Biochemist: Which surface of the target does this binder cover? The target is a macro domain-containing protein, and the sequence may be only one domain of it.

Target: MNGVQFVFVFGSNLAGRHGKGAALYAKQHFGAEYGVGVGRTGNAYAIPTKDRELRTLSLEVVEEGIKAFIEYARERAREAPYEIFILTPIGCGLAGHAKANIAEIFKRLSLPENVLLSNTWVTD

Starting binder: MSSETKRKIRRYLDRMRRLNDIMQREYEELKRNGGSEEEILRLYLRFRDEAQRLFNKLSEYMFQLDDDELDKIWEELVRRENR

Co-folded model of the target and the binder:
Amino acid sequence: MNGVQFVFVFGSNLAGRHGKGAALYAKQHFGAEYGVGVGRTGNAYAIPTKDRELRTLSLEVVEEGIKAFIEYARERAREAPYEIFILTPIGCGLAGHAKANIAEIFKRLSLPENVLLSNTWVTD
Amino acid sequence: MSSETKRKIRRYLDRMRRLNDIMQREYEELKRNGGSEEEILRLYLRFRDEAQRLFNKLSEYMFQLDDDELDKIWEELVRRENR
Repeated sequence: MNGVQFVFVFGSNLAGRHGKGAALYAKQHFGAEYGVGVGRTGNAYAIPTKDRELRTLSLEVVEEGIKAFIEYARERAREAPYEIFILTPIGCGLAGHAKANIAEIFKRLSLPENVLLSNTWVTD
Repeated sequence: MSSETKRKIRRYLDRMRRLNDIMQREYEELKRNGGSEEEILRLYLRFRDEAQRLFNKLSEYMFQLDDDELDKIWEELVRRENR
């Protein structure tokens, strides 16, 4: 809502523990909230990649979370057009999903211009 | 994990954070000075383009790491920034 700003998009667990890795960084610096494992809090957006027991979610569920984020970012582009969503590596830090499988999801999707996706995902 | 890869990731993350801070300051100054919608859009596009360039470089190094290595980098950054 407050104009031009980065929003940190990170892989989470459904319990919202945010106790390690990128999720802990999001909690400390971008407003990710303990107990919230999906969606926007502060200047952070959680895309779930693990369940409450920290087991890897299926690729289909991860893709659903990515699509929900994309729809949210599109709505933000209309309502608060100067947010810049930094989509960090997600799912690829999980032993259960090869980077190529996650990259294929991004190659199929149309992302709004307010979402920064690494070209590493989409280059040949 | 090479110490060079870790150093590069830390450097690009620091640059991203600095870019965010500069962007926030410039936006607040522009608003205080009655900046037009066109001026705000130009500021946004410039910072988005720079953020994309930095993020591409950061991601190239992050994709070289396995999960444990990447988690340690994030946790090191948390410790250093909590000083």

Structural biologist: It covers a mostly greasy patch with polar edges. The target's strands supply F6, F8, I84 and I86, a helix supplies A22, L24, Y25 and Q28, and loops add G21, Y82, P89 and L116 to S118. The binder is an 83-residue bundle of three helices. Helix 1 lies along V4 and F6, helix 2 runs from Y82 past I84 to P89 and W121, and helix 3 sits over G21 and Y25. Everything here, structures and rankings alike, is computed by a model that scores the interface; nothing has been measured in the lab.

Biochemist: Start near the end of helix 2, with M62→Q. What does M62 do, and what follows from the change?

Structural biologist: M62 rests against the target's P89. The mutant ranks worse than the starting design, so M62 stays. Q62 only grazes P89, and binder residue D71, on helix 3, loses its contact with the target's G21. A polar amide is probably a weaker partner for proline than methionine's greasy chain.

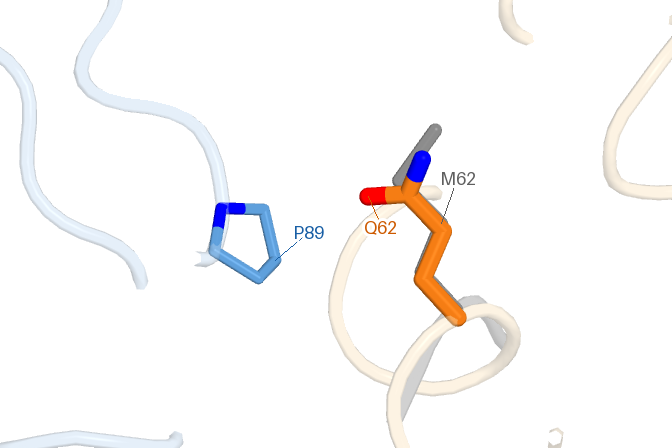
Close-up of M62→Q beside the target's P89, with the old side chain in gray, the new one in orange and the target in blue. Throughout, dashed lines are the polar contacts of just the one model drawn; the text counts only contacts that most of the models share.

Biochemist: Next is R17→A on helix 1. What is the arginine touching?

Structural biologist: Very little in the starting design: a glancing contact with the target's Y25. The predicted effect is neutral, and R17 is kept. A17 has no lasting contact with the target. The arginine was probably contributing little in this pose, so trimming it costs little.

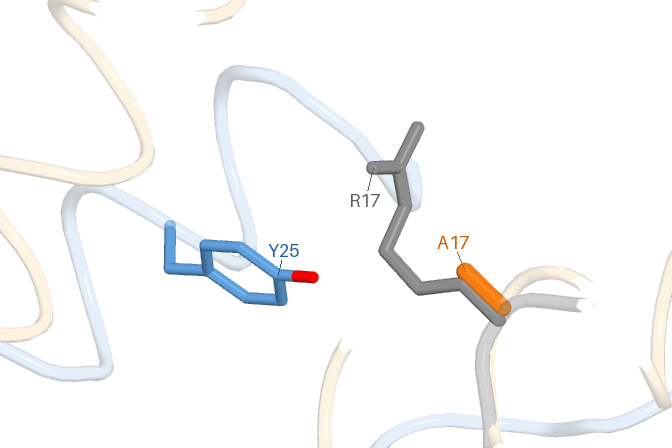
Close-up of R17→A beside the target's Y25.

Biochemist: In the middle of helix 2, take Y44→L. What does the tyrosine hold, and does leucine replace it?

Structural biologist: Y44 lies against the target's Y82 and I84. The mutant is a poorer predicted binder than the starting design, which remains the best design so far. L44 keeps Y82 but loses I84. Leucine is greasy yet smaller and not aromatic, so it probably can't cover both residues as the ring does.

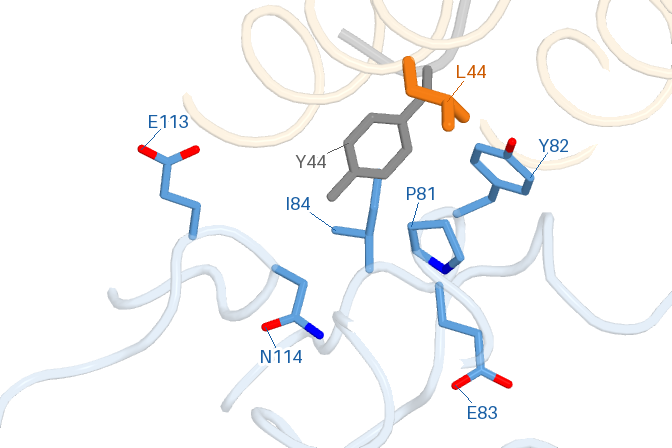
Close-up of Y44→L among target residues including Y82 and I84.

Biochemist: And Y44→A, which cuts the same side chain back to a methyl group?

Structural biologist: The same two contacts are at stake, and this mutant is predicted to bind more weakly than the starting design. Y44 stays. Like leucine, A44 still meets the target's Y82 but not I84. Both results fit the idea that this spot wants the bulk of an aromatic ring.

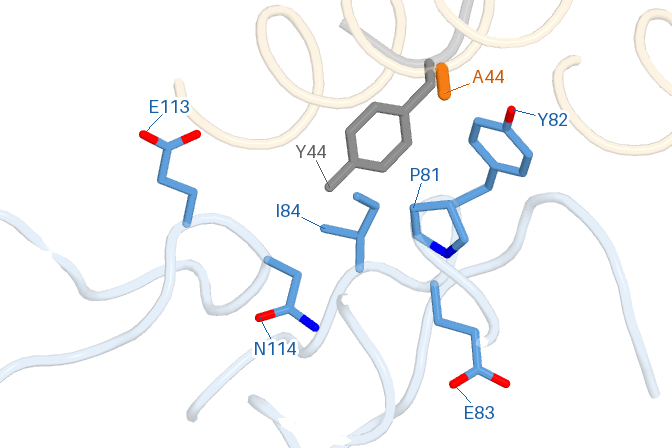
Close-up of Y44→A among target residues including Y82 and I84.

Biochemist: One turn earlier on helix 2 is I40→L. What is there to gain or lose?

Structural biologist: I40 sits against the target's Y82, and so does L40. The mutant ranks level with the starting design, and I40 is retained. Some neighbors shift: binder residue Q24 loses its hydrogen bond to the backbone of V4, while N20 gains one to the backbone of F6. Isoleucine and leucine are similar in size and greasiness, which probably explains the tie.

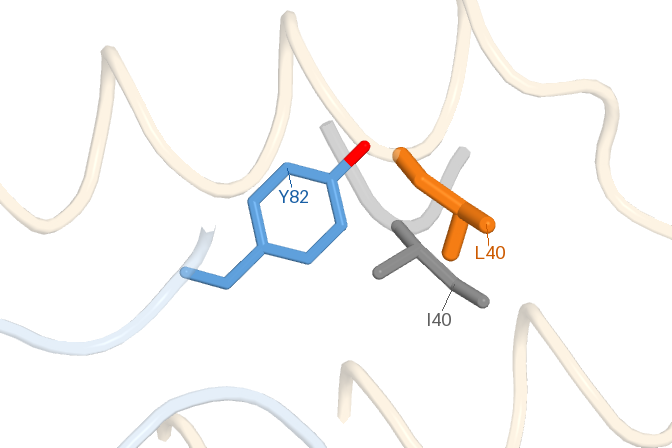
Close-up of I40→L beside the target's Y82.

Biochemist: Now S59→T, further along helix 2. What does the serine do?

Structural biologist: S59 makes a hydrogen bond to the target's S118. The predicted effect of the mutation is positive: the mutant ranks above the starting design and becomes the best design so far, so T59 is carried forward. T59 keeps the hydrogen bond and also touches P89 and S118. Threonine's extra methyl group likely adds greasy contact without giving up the hydroxyl.

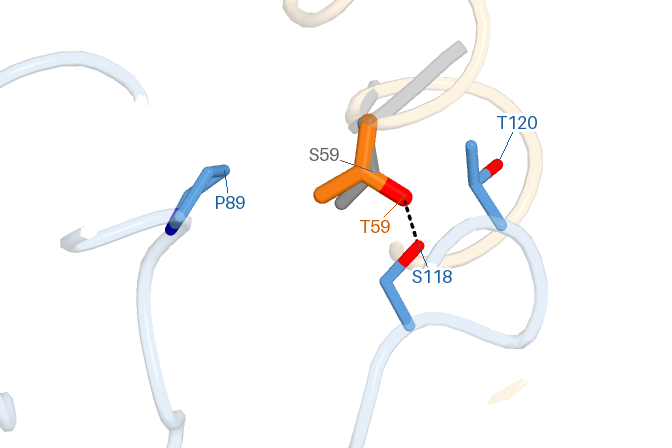
Close-up of S59→T with the target's P89, S118 and T120.

Biochemist: With T59 in place, consider E75→T on helix 3. What does E75 contact?

Structural biologist: It touches the target's K20 and G21 and makes a hydrogen bond to the backbone of G21. The mutant is about as good a predicted binder as the best design so far, so E75 stays for now. T75 keeps the hydrogen bond but loses the contact with K20. Giving up a negative charge near a lysine may offset whatever the smaller side chain gains.

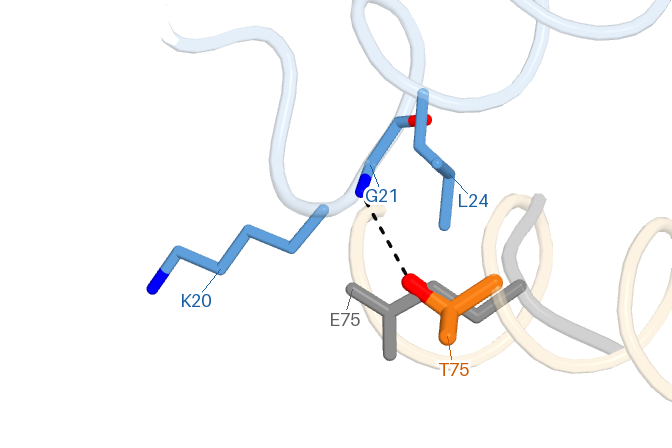
Close-up of E75→T with the target's K20, G21 and L24.

Biochemist: M62→Q can be tried again now that T59 is present. Does the new background matter?

Structural biologist: M62 still rests against the target's P89, and the mutation again ranks worse, this time against the design with T59. M62 is kept. Q62 once more has only a slight contact with P89, and W74, on helix 3, loses its contact with F8. The likely reason is unchanged: glutamine is too polar to replace methionine well here.

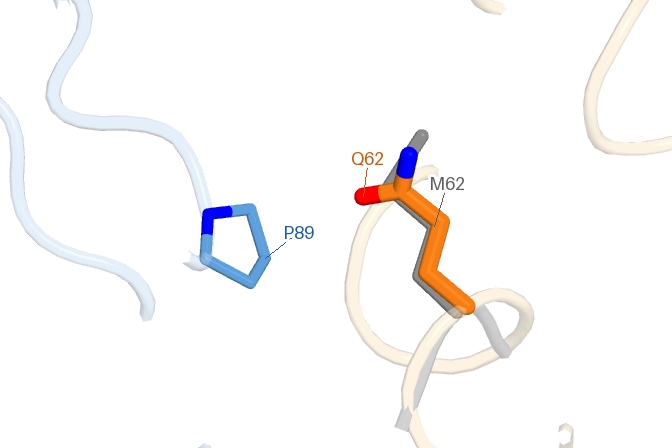
Close-up of M62→Q, in the design with T59, beside the target's P89.

Biochemist: W74 itself is next, with W74→Y. What surrounds the tryptophan?

Structural biologist: Four target residues: F8, G21, A22 and Y25. The mutant ranks better than the design with T59 alone, so Y74 joins T59 in the best design so far. Y74 touches the same four residues, so its own contacts don't explain the gain. A smaller aromatic ring with a hydroxyl may simply suit this mixed pocket better. Elsewhere, binder residues L13 and R17 now touch Y25.

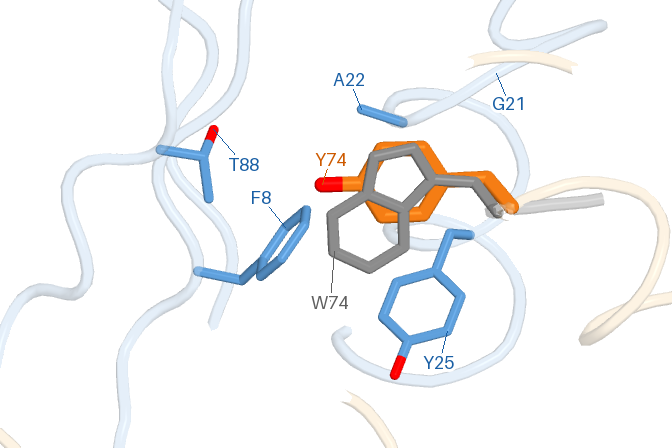
Close-up of W74→Y among target residues including F8, G21, A22 and Y25.

Biochemist: Back on helix 2, what about E60→A?

Structural biologist: E60 has only a passing contact with the target's T120, and A60 has much the same. The predicted effect is close to nil, and E60 stays. The side chain appears to do little at the interface, so losing its charge and length matters little.

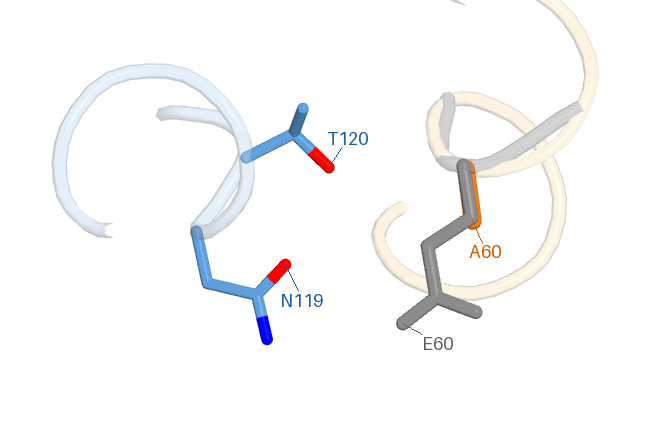
Close-up of E60→A with the target's N119 and T120.

Biochemist: E75→T comes up again, now with both T59 and Y74 present. What does E75 hold this time?

Structural biologist: It touches the target's K20 and makes a hydrogen bond to the backbone of G21. Here the mutant is predicted to bind more tightly than the best design so far, and T75 is carried forward with T59 and Y74. T75 keeps the hydrogen bond and now touches L24. Its methyl group probably suits leucine better than a charged group does. Why the same mutation only breaks even beside W74 isn't clear from the contacts; the neighboring Y74 is the one difference in sequence.

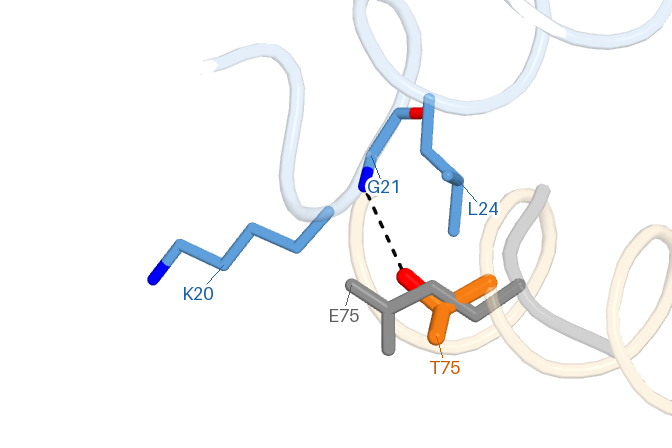
Close-up of E75→T, in the design with T59 and Y74, with the target's K20, G21 and L24.

Biochemist: On helix 1, consider L19→Q. What does the leucine face?

Structural biologist: It lies against the target's F6, and Q19 does too. The two designs rank about equal, and L19 remains. Glutamine's chain is long enough to maintain the contact, which may make up for its polarity at this position.

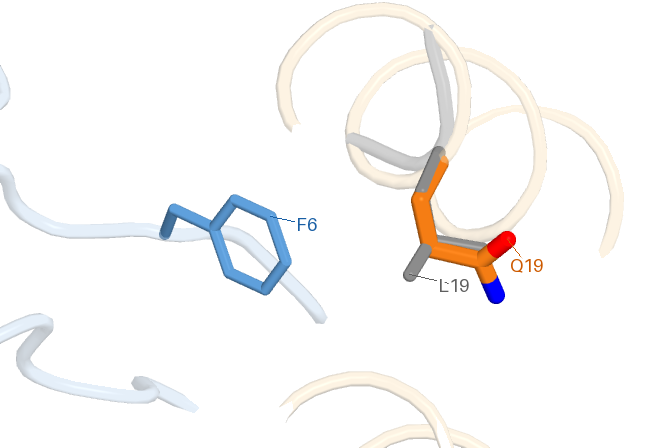
Close-up of L19→Q beside the target's F6.

Biochemist: L41→Y puts a large ring on helix 2, near the target's Y82. Does the ring find a partner?

Structural biologist: L41 makes only slight contact with Y82, and Y41 does no better. The mutant is neither a better nor a poorer predicted binder, so L41 stays. Added aromatic surface probably brings little when it doesn't settle against the target.

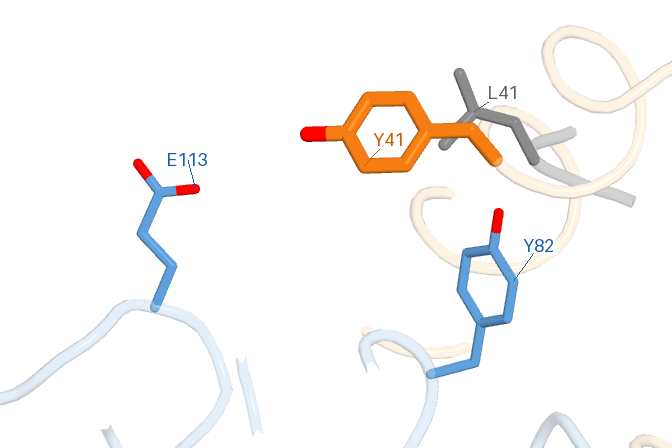
Close-up of L41→Y with the target's Y82 and E113.

Biochemist: At position 60 there is also E60→Q, which removes the charge but keeps the length.

Structural biologist: E60 still has just that passing contact with the target's T120. The mutant ranks on a par with the best design so far, and E60 is kept. Q60 has no lasting contact with the target. As with alanine, the likely reading is that this position is too marginal for its side chain to matter much.

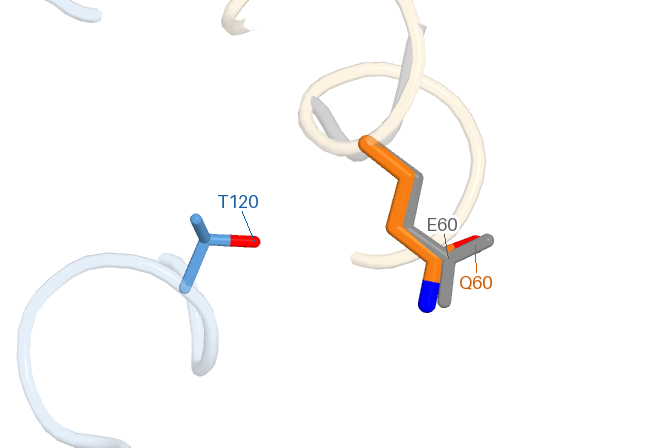
Close-up of E60→Q beside the target's T120.

Biochemist: Near the end of helix 1, what does Y27→H change?

Structural biologist: Y27 lies against the target's G3 and V4. H27 keeps both and adds a hydrogen bond to the backbone of V4, yet the predicted effect is flat, and Y27 stays. The new polar contact may be balanced by the loss of some of tyrosine's larger ring.

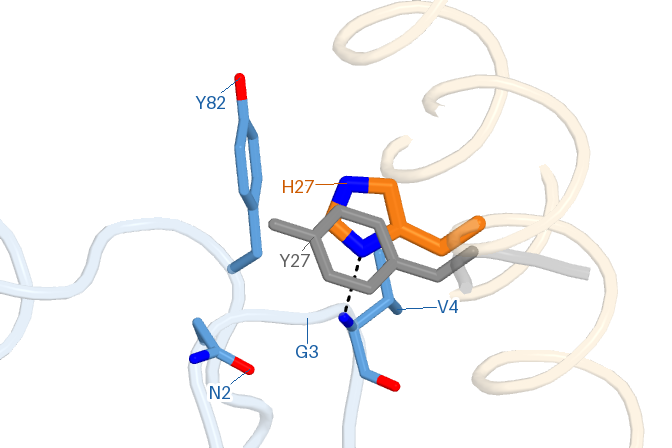
Close-up of Y27→H with target residues including G3 and V4.

Biochemist: Position 62 has one more variant, M62→E, which brings in a negative charge.

Structural biologist: M62 is still against the target's P89. This mutant ranks about the same as the best design so far, and M62 is retained. E62 merely brushes P89, much as Q62 does, so loss of that contact can't be the whole reason glutamine ranks worse. The backgrounds also differ, and the contacts don't settle the matter.

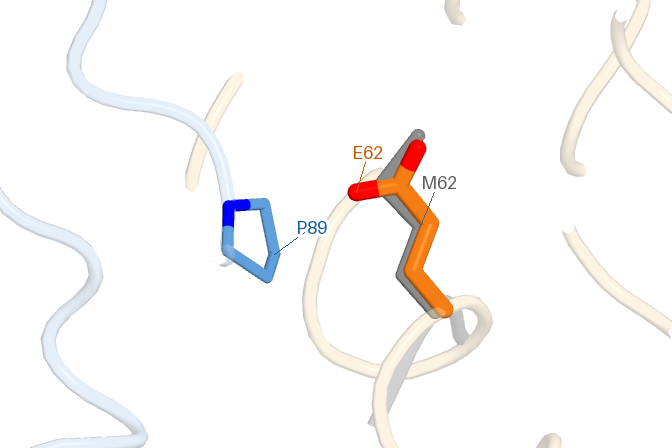
Close-up of M62→E beside the target's P89.

Biochemist: Last is L13→A, near the start of helix 1. What does L13 touch?

Structural biologist: It rests against the target's Y25. The mutant is a poorer predicted binder, so L13 stays. A13 hardly reaches Y25, and nearby R17 loses its contact with F30. Alanine is probably too small to cover the tyrosine's ring.

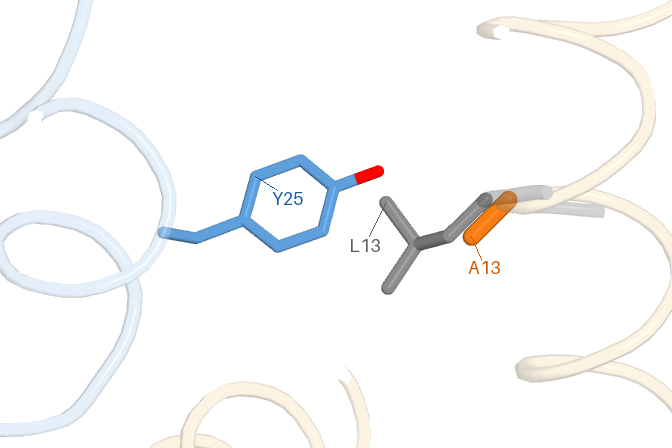
Close-up of L13→A beside the target's Y25.

Biochemist: So where does the design end up?

Structural biologist: The best design overall carries S59→T, W74→Y and E75→T, and it ranks far better than the starting design in the predictions.

Final binder: MSSETKRKIRRYLDRMRRLNDIMQREYEELKRNGGSEEEILRLYLRFRDEAQRLFNKLTEYMFQLDDDELDKIYTELVRRENR

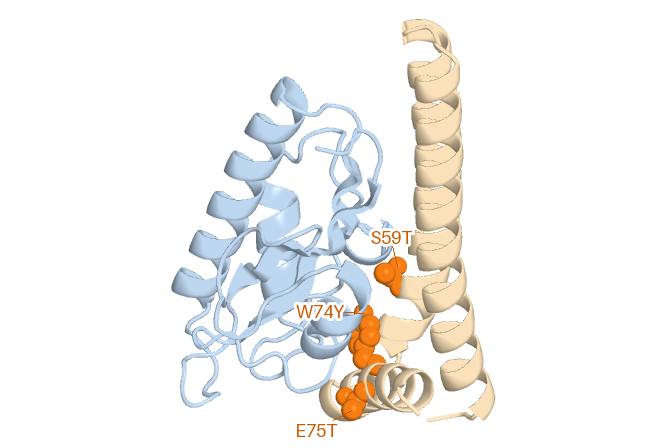
The whole final complex, with the target in pale blue, the binder in pale orange and the changed side chains as orange spheres.

Biochemist: What does this target want from a binder?

Structural biologist: On helix 2, the predictions favor an aromatic residue at 44, to cover the target's Y82 and I84; leucine and alanine both fall short. They favor threonine at 59, which pairs a hydroxyl for S118 with a methyl for P89. At 62, methionine is the safe choice: glutamine ranks worse in two backgrounds, while glutamate roughly ties in a later one.

On helix 3, tyrosine is preferred over tryptophan at 74, among F8, G21, A22 and Y25. Threonine at 75 helps beside Y74 but not beside W74, so those two are best chosen together. On helix 1, position 13 needs a side chain with enough greasy bulk to reach Y25.

Positions 19, 27, 40, 41 and 60 tolerate the changes tried, which leaves room to adjust other properties. R17 was dispensable in the starting design, but in the final model it contacts Y25, H29 and F30, so that result may no longer hold. F55 has the broadest set of contacts, from I86 to S118, but was never varied, so its importance is only inferred.

What to avoid is shrinking the side chains that cover Y25 and I84, putting glutamine against P89, or expecting a bigger ring or an extra hydrogen bond to improve the ranking by itself.